# Reshaping a nanobody's interface with enterobactin synthase component D

The target is enterobactin synthase component D from Enterobacterales: MQNGPDVIQQQQWRPIQEPEESILINISQTTLSPTIRLWHARYETTFFPTQNALIRKALHDAKLGTATKKRQAEFWAGRSLMMLAFCQNIPLGKSASGAPAFPKGRNGALSHSRENVLLLEGPDDLLFGVDIEPPLVPVSLQAVLSKVATEAEQKWLRCLPPEQQVYAATILFSAKETLFKLLNREMDIRPCYATVEAREAPNSGSVVFELTRRSGYGLPAGERFIIMYDRIRENTVTWGIHSPKCTSFSNR

The starting binder is a 123-residue nanobody: AVQLQASGGGFVQPGGSLRLSCAASGFTSSILLMGWFRQAPGKEREFVSAITTFDGTTYYADSVKGRFTISRDNSKNTVYLQMNSLRAEDTATYYCAAQLSLVPSIRRLYLYWGQGTQVTVSS

A model of the two together, with the target as the first chain:
């Protein structure tokens, strides 16, 4: 029997001192390589400083001036984490696609869930995907089993000890979301959850996926990908890194 | 399918040098690390060195730092391990491996492996 995911934290998360007057709390960071870092923070919508002029300008420029307080706080938490990660005093704008504009030479991905924000950032010749999810509640677990999991995935989920099944299913869902975000520009058809399959349960901080059919960029069925995972308090975080447009090593 | 071809092993006296090569083919853009492991008889396969495929960042086991140098030639999709100041304890079969993530010393995350090449250090 394959071991399932245990709840022991897989990465060494280092606490980061909160900047003055920041929406962010409980900031932590782990270094994946000298040029690639993963950041997590919480924020509280009720402490969102709605009167700050820099914040109001950033919201206006992003066309969020009339958005709900919840959406405004979510936006500002993401920008605050980027400002911290890139050592900048002015929030970064949006790209033409609507995603955050990263500094020259940098790229990354953001995810938010229930007043948590997650940022993966690194060199601009790489693609990144991240996702953060709370534990699945029973109705969501059933949806994962029926709509997200393949037959093989349902099988190893049911074979896990019951105390691991919610976490493993949360990892599976979050990892598929991360993989689709990671490969979004590389696919020429809209992916469904059955496009990728993990034949074994998540184990020791990773899960391996295989394509179940040819992708639109010529990747054959059976092509493999790794999505990493960890747990921060009760939340599942997943991330992936991909080098696009290359059948050769990079010369950076 | 990814294929890794390791070469350059041989016999050498203590204090000598060898250069191992590993050529990669059949891979997609998803390989992020190329590395070397070694296995002496009766021992577990252990990490030696790794290099990223995208920016050339290098990693070394403590036992080889300062003596071994990993490098790459991206035009040939090849990594090299220059082994200097060789010692008897460096005697092992050396394996080239490739990882789809960025955890250089964790063996189970290397999904593709080459055949080994023997390095023997003896007087």

Numbering runs sequentially along each chain and follows no antibody scheme. The site combines target strands, carrying Ile36, Ile226 and Ile241, with loops that include Pro34, Thr35 and a tail around Phe249. All three nanobody binding loops (CDR1, CDR2 and CDR3) touch it, as does part of the framework.

Every structure here is predicted, and every effect comes from comparing computed interfaces, with nothing measured. Each round makes substitutions in the parent, the best design so far.

## Round 1: p.Phe54Arg

Phe54 in CDR2 rests against target Ile36 and Leu126, and its backbone hydrogen-bonds to Ser250. The sequence containing p.Phe54Arg is predicted to bind more loosely, so the parent stays. The variant cannot be placed reliably, but a charged side chain probably suits these hydrophobic neighbours poorly.

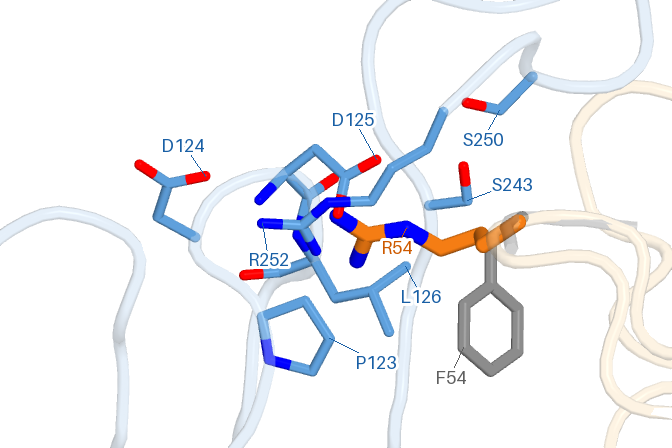
p.Phe54Arg laid onto the parent's pose, with the old side chain gray, the new one orange and target residues, including Leu126 and Ser250, blue. Only one of the repeated predictions is pictured each time, with dashes for its possible hydrogen bonds; a bond that most other predictions lack is treated as absent in the text.

## Round 2: p.Arg108Ala

Arg108 in CDR3 lies against target Ser204 and hydrogen-bonds to Ser206 and the backbone of Asn203 and Ser204. Once p.Arg108Ala is in the sequence, predicted affinity is about unchanged, and the parent is kept. Alanine makes no steady contact, while binder Ser101 picks up target Met228. Arginine's bonds seem dispensable, perhaps because water can replace them.

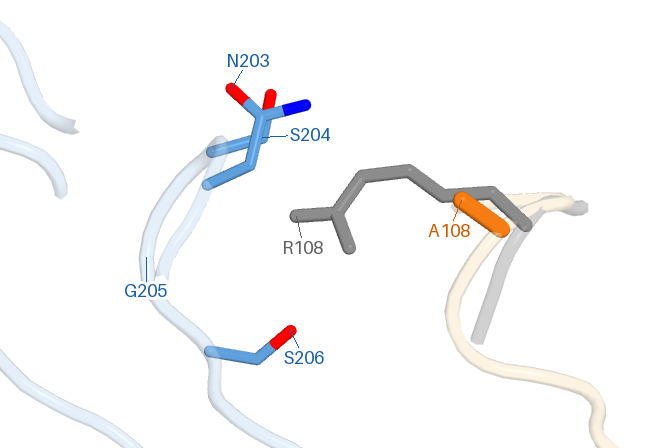
p.Arg108Ala beside target Asn203, Ser204 and Ser206.

## Round 3: p.Ser30Tyr/p.Val103Met

Ser30 in CDR1 only grazes target Glu223, Arg224 and His242, and Val103 in CDR3 brushes Met228. After both substitutions, computed affinity is roughly level with the parent, which stays. Tyr30 lies against target Leu219, Glu223, Phe225 and His242 and bonds backbone to backbone with Ser243, while Met103 settles on Met228. Contacts lost with target Ser248 and Val208 may offset these gains.

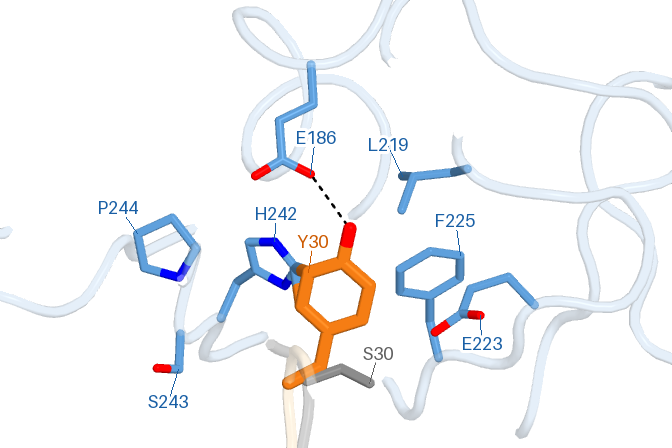
p.Ser30Tyr among target Leu219, Glu223, Phe225 and His242.

## Round 4: p.Leu32Asn/p.Arg108Lys

Leu32 in CDR1 touches target Ile241, and binder Arg108 bonds to the stretch from Asn203 to Ser206. Introduced together, the substitutions compromise predicted affinity and are dropped. No dependable pose emerges. Since position 108 tolerates alanine, the likelier cause is polar asparagine facing Ile241.

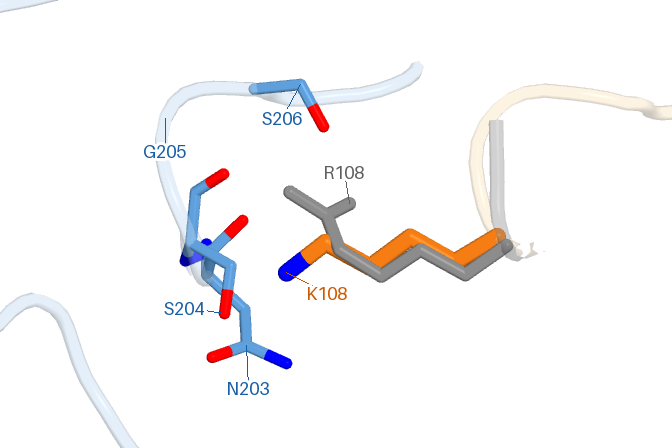
p.Arg108Lys laid onto the parent's pose, near target Asn203 through Ser206.

## Round 5: p.Phe27Leu

Phe27 in CDR1 leans on target Phe249. When you put p.Phe27Leu into the binder, modelled affinity falls, so phenylalanine stays. The new contacts are uncertain. Leucine is also hydrophobic, which suggests that the ring's size or flat shape matters.

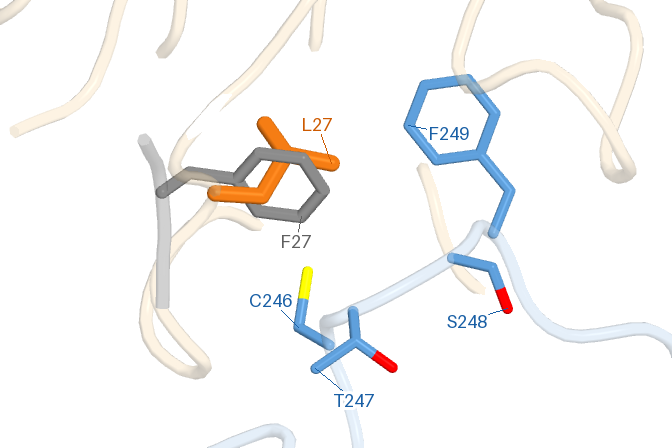
p.Phe27Leu beside target Cys246 through Phe249.

## Round 6: p.Leu109Ile/p.Leu111Ile

In CDR3, Leu109 skims target Ser206, Ile226 and Met228, while Leu111 sits against Val208, Arg224 and Ile226. Once both isoleucines are introduced, the binder is predicted to be neither appreciably tighter nor weaker, and the parent remains. Ile109 now covers Ile226, while Ile111 keeps Val208 and Arg224, bonding to the latter through its own backbone. The packing appears simply redistributed.

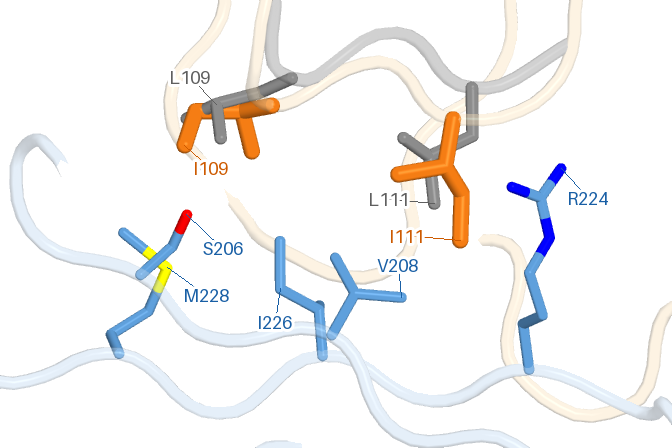
p.Leu109Ile/p.Leu111Ile with target Val208, Arg224 and Ile226.

## Round 7: p.Ser30Val/p.Asp55Ser

Binder Ser30 lies loosely by target Glu223, Arg224 and His242, and Asp55 in CDR2 hydrogen-bonds to Thr35. The sequence containing both substitutions is predicted to bind far more loosely and is discarded. It has no trustworthy pose. Losing the carboxylate at 55 may matter, but neither change is tested alone.

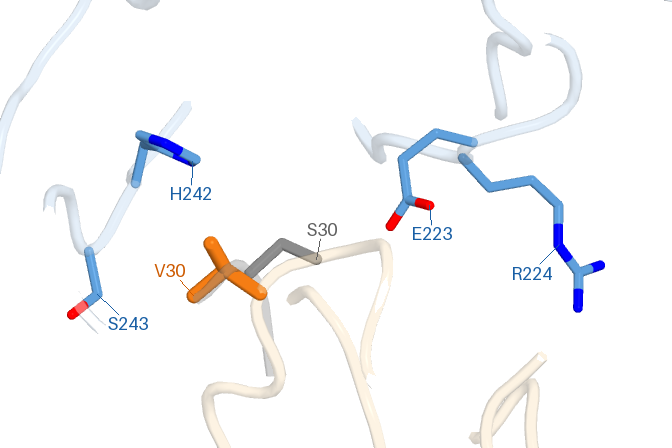
p.Ser30Val laid onto the parent's pose, near target Glu223, Arg224 and His242.

## Round 8: p.Ser30Gln/p.Thr57Tyr

Binder Ser30 makes only glancing contact around target His242, while Thr57 in CDR2 rests on Pro34. With both substitutions in the sequence, expected affinity is much lower, and neither is kept. The binding geometry is unresolved. Since position 30 accepts a large residue in round 3, crowding by Tyr57 is a plausible cause.

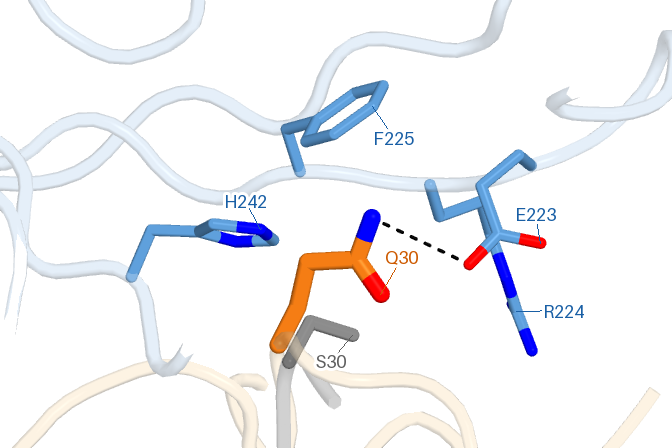
p.Ser30Gln beside target Glu223, Phe225 and His242.

## Round 9: p.Asp55Pro/p.Thr57Leu

Binder Asp55 and Thr57 contact target Thr35 and Pro34, respectively. After these substitutions, the binder shows a large predicted loss in affinity, so the parent stands. No clear pose is found. Proline restricts the backbone and leucine adds bulk, and either could unsettle CDR2.

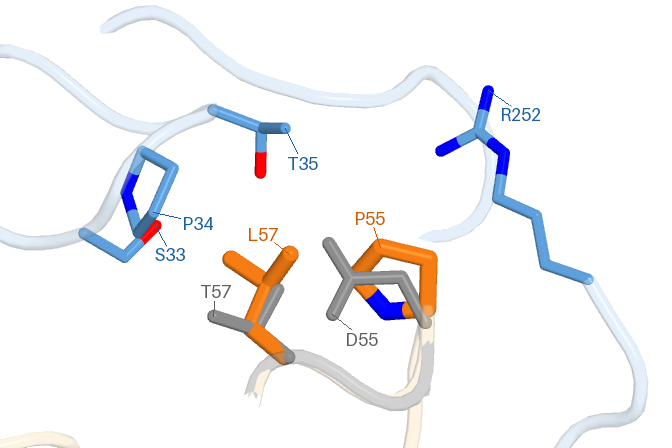
p.Asp55Pro/p.Thr57Leu laid onto the parent's pose, by target Ser33, Pro34 and Thr35.

## Round 10: p.Thr53Gln

Thr53 in CDR2 touches target Phe249 and pairs its backbone with that of Ser250. Introduced into the binder, p.Thr53Gln severely compromises computed affinity and is rejected. Its contacts cannot be assigned, but a longer side chain may push the backbones apart.

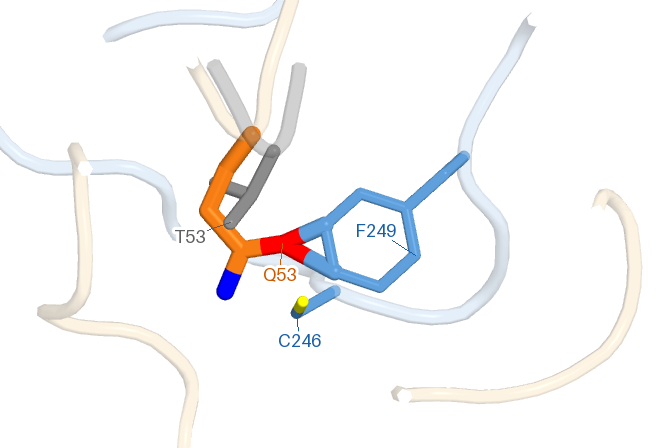
p.Thr53Gln near target Cys246 and Phe249.

## Round 11: p.Phe27Tyr/p.Leu32Phe

Binder Phe27 meets target Phe249, and Leu32 meets Ile241. When you put both substitutions in, predicted affinity falls steeply, and the parent is retained. The variant has no convincing placement. The added hydroxyl or the larger residue at 32 may disturb a close fit, though their effects cannot be separated.

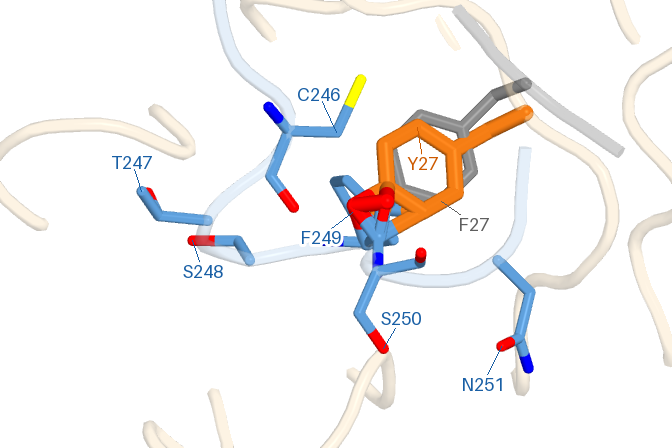
p.Phe27Tyr alongside target Cys246 through Asn251.

## Round 12: p.Phe54Tyr/p.Arg108Asp

Binder Phe54 contacts target Ile36, Leu126 and Ser250, while Arg108 engages Asn203, Ser204 and Ser206. Once the pair is introduced, the binder is predicted to be far weaker, and both changes are dropped. Without a reliable pose, a hydroxyl among hydrophobic residues and the charge reversal both remain possible causes.

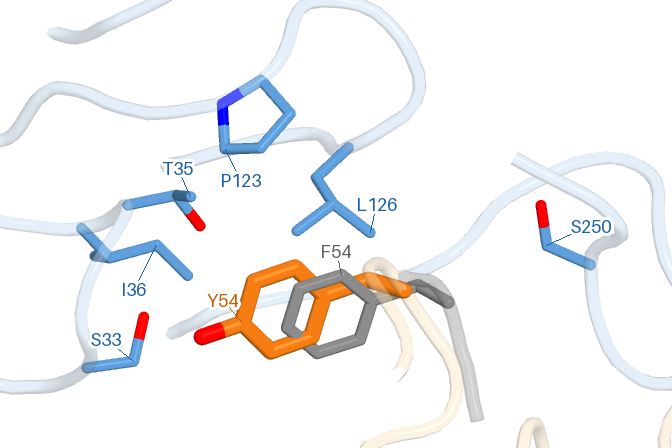
p.Phe54Tyr laid onto the parent's pose, near target Ile36, Leu126 and Ser250.

## Round 13: p.Asp55Glu

Binder Asp55 hydrogen-bonds to target Thr35. The sequence containing p.Asp55Glu is predicted to bind about as tightly as the parent, which stays. The longer glutamate bonds to Ser33 as well as Thr35, and binder Leu102 shifts from target Ile241 to target Leu32. The contacts do not explain why the added bonding brings no clear gain.

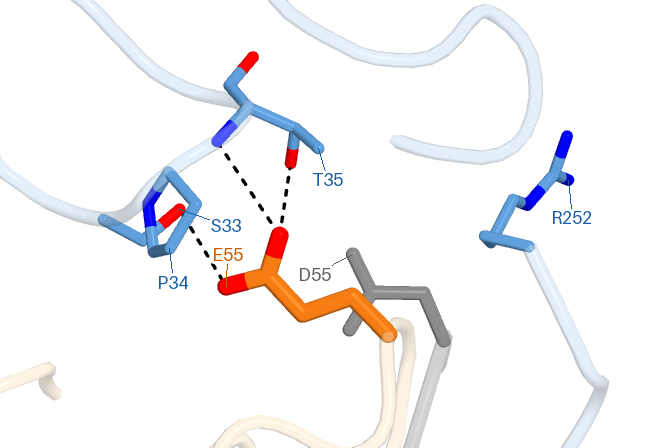
p.Asp55Glu with target Ser33, Thr35 and Arg252.

## Round 14: p.Thr53Met

Binder Thr53 sits against target Phe249 and bonds to the Ser250 backbone. With p.Thr53Met in the sequence, modelled affinity is lower, so threonine remains. The pose is uncertain. Polar glutamine and nonpolar methionine both do worse, suggesting a preference for threonine's short, branched shape.

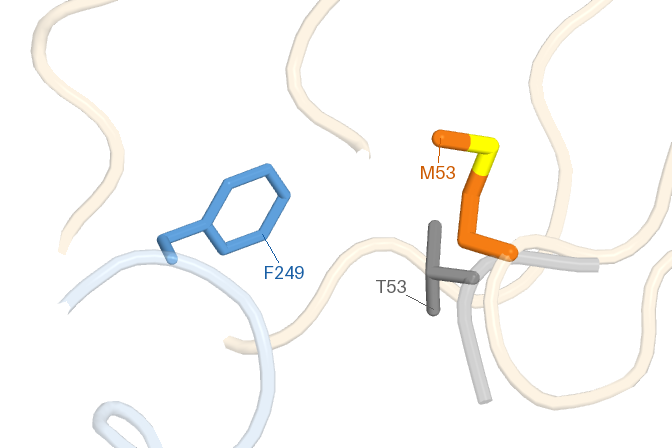
p.Thr53Met beside target Phe249.

## Round 15: p.Ser29Gly/p.Leu109Asn

Ser29 in CDR1 touches target Ser243 and Pro244, bonding to the Ser243 backbone, and binder Leu109 lightly brushes Ser206, Ile226 and Met228. After both substitutions, the binder shows a predicted gain in affinity and becomes the parent.

Asn109 hydrogen-bonds to target Ser206 and rests on Ile226. Gly29 merely grazes Glu223 and Cys246, but binder Phe27 gains target Cys246, and framework Asn77 bonds to the Thr247 backbone. Glycine may let CDR1 settle against the tail, and asparagine may suit a partly polar edge. Neither can be credited alone.

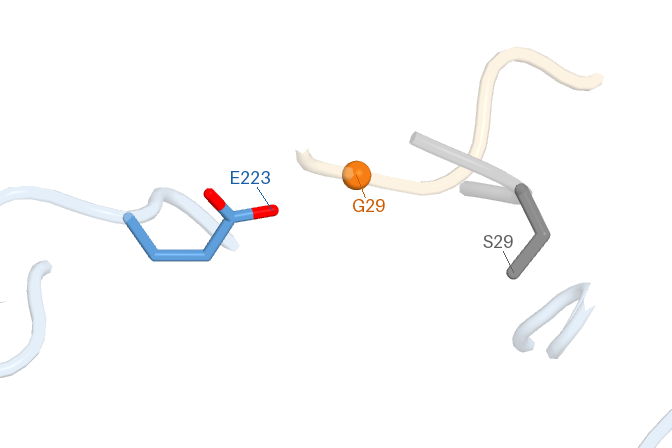
p.Ser29Gly near target Glu223, with the earlier binder laid onto the variant's pose.

## Round 16: p.Asp55Glu

In this parent, Asp55 bonds to target Thr35 and touches Arg252. Introduced here, p.Asp55Glu improves predicted affinity and is kept. Glu55 hydrogen-bonds to Ser33 and Thr35 and lies against the latter, while binder Leu100 loses target Arg224. The extra reach probably helps, but similar contacts bring no clear gain in round 13, so the benefit seems to depend on the surrounding sequence.

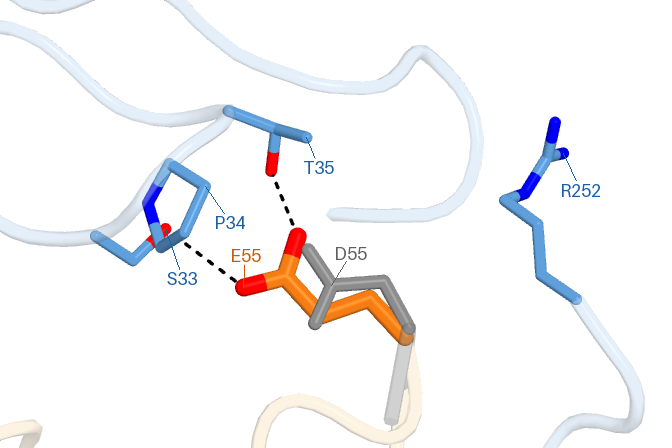
p.Asp55Glu beside target Ser33, Pro34, Thr35 and Arg252.

## The resulting design

The best design carries p.Ser29Gly/p.Asp55Glu/p.Leu109Asn: AVQLQASGGGFVQPGGSLRLSCAASGFTGSILLMGWFRQAPGKEREFVSAITTFEGTTYYADSVKGRFTISRDNSKNTVYLQMNSLRAEDTATYYCAAQLSLVPSIRRNYLYWGQGTQVTVSS

It is predicted to bind far better than the start, with moderate confidence in the modelled interface.

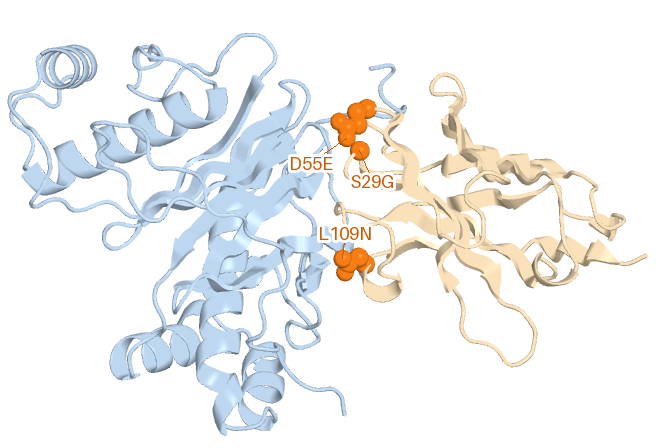
The whole final complex, with the target pale blue, the binder pale orange and the side chains that differ from the start as orange spheres.

## What this target wants from a binder

The predictions favor closely fitted packing: binder Phe27 against the target's tail, Phe54 against Ile36 and Leu126, and compact Thr53 beside Phe249, its backbone paired with Ser250. Binder Leu32 on Ile241 and Thr57 on Pro34 also look worth keeping, though that evidence comes only from paired substitutions.

Around this core, they favor glycine at 29 together with asparagine at 109, which bonds to target Ser206. In that background, they also favor glutamate at 55, reaching Ser33 and Thr35. Binder position 108 tolerates alanine, and extra packing at 30 and 103 brings no clear benefit.

The predictions argue against long side chains at 53, arginine at 54 and leucine at 27. Less certainly, they warn against removing the acid at 55, enlarging 57 or adding a hydroxyl to Phe27 or Phe54.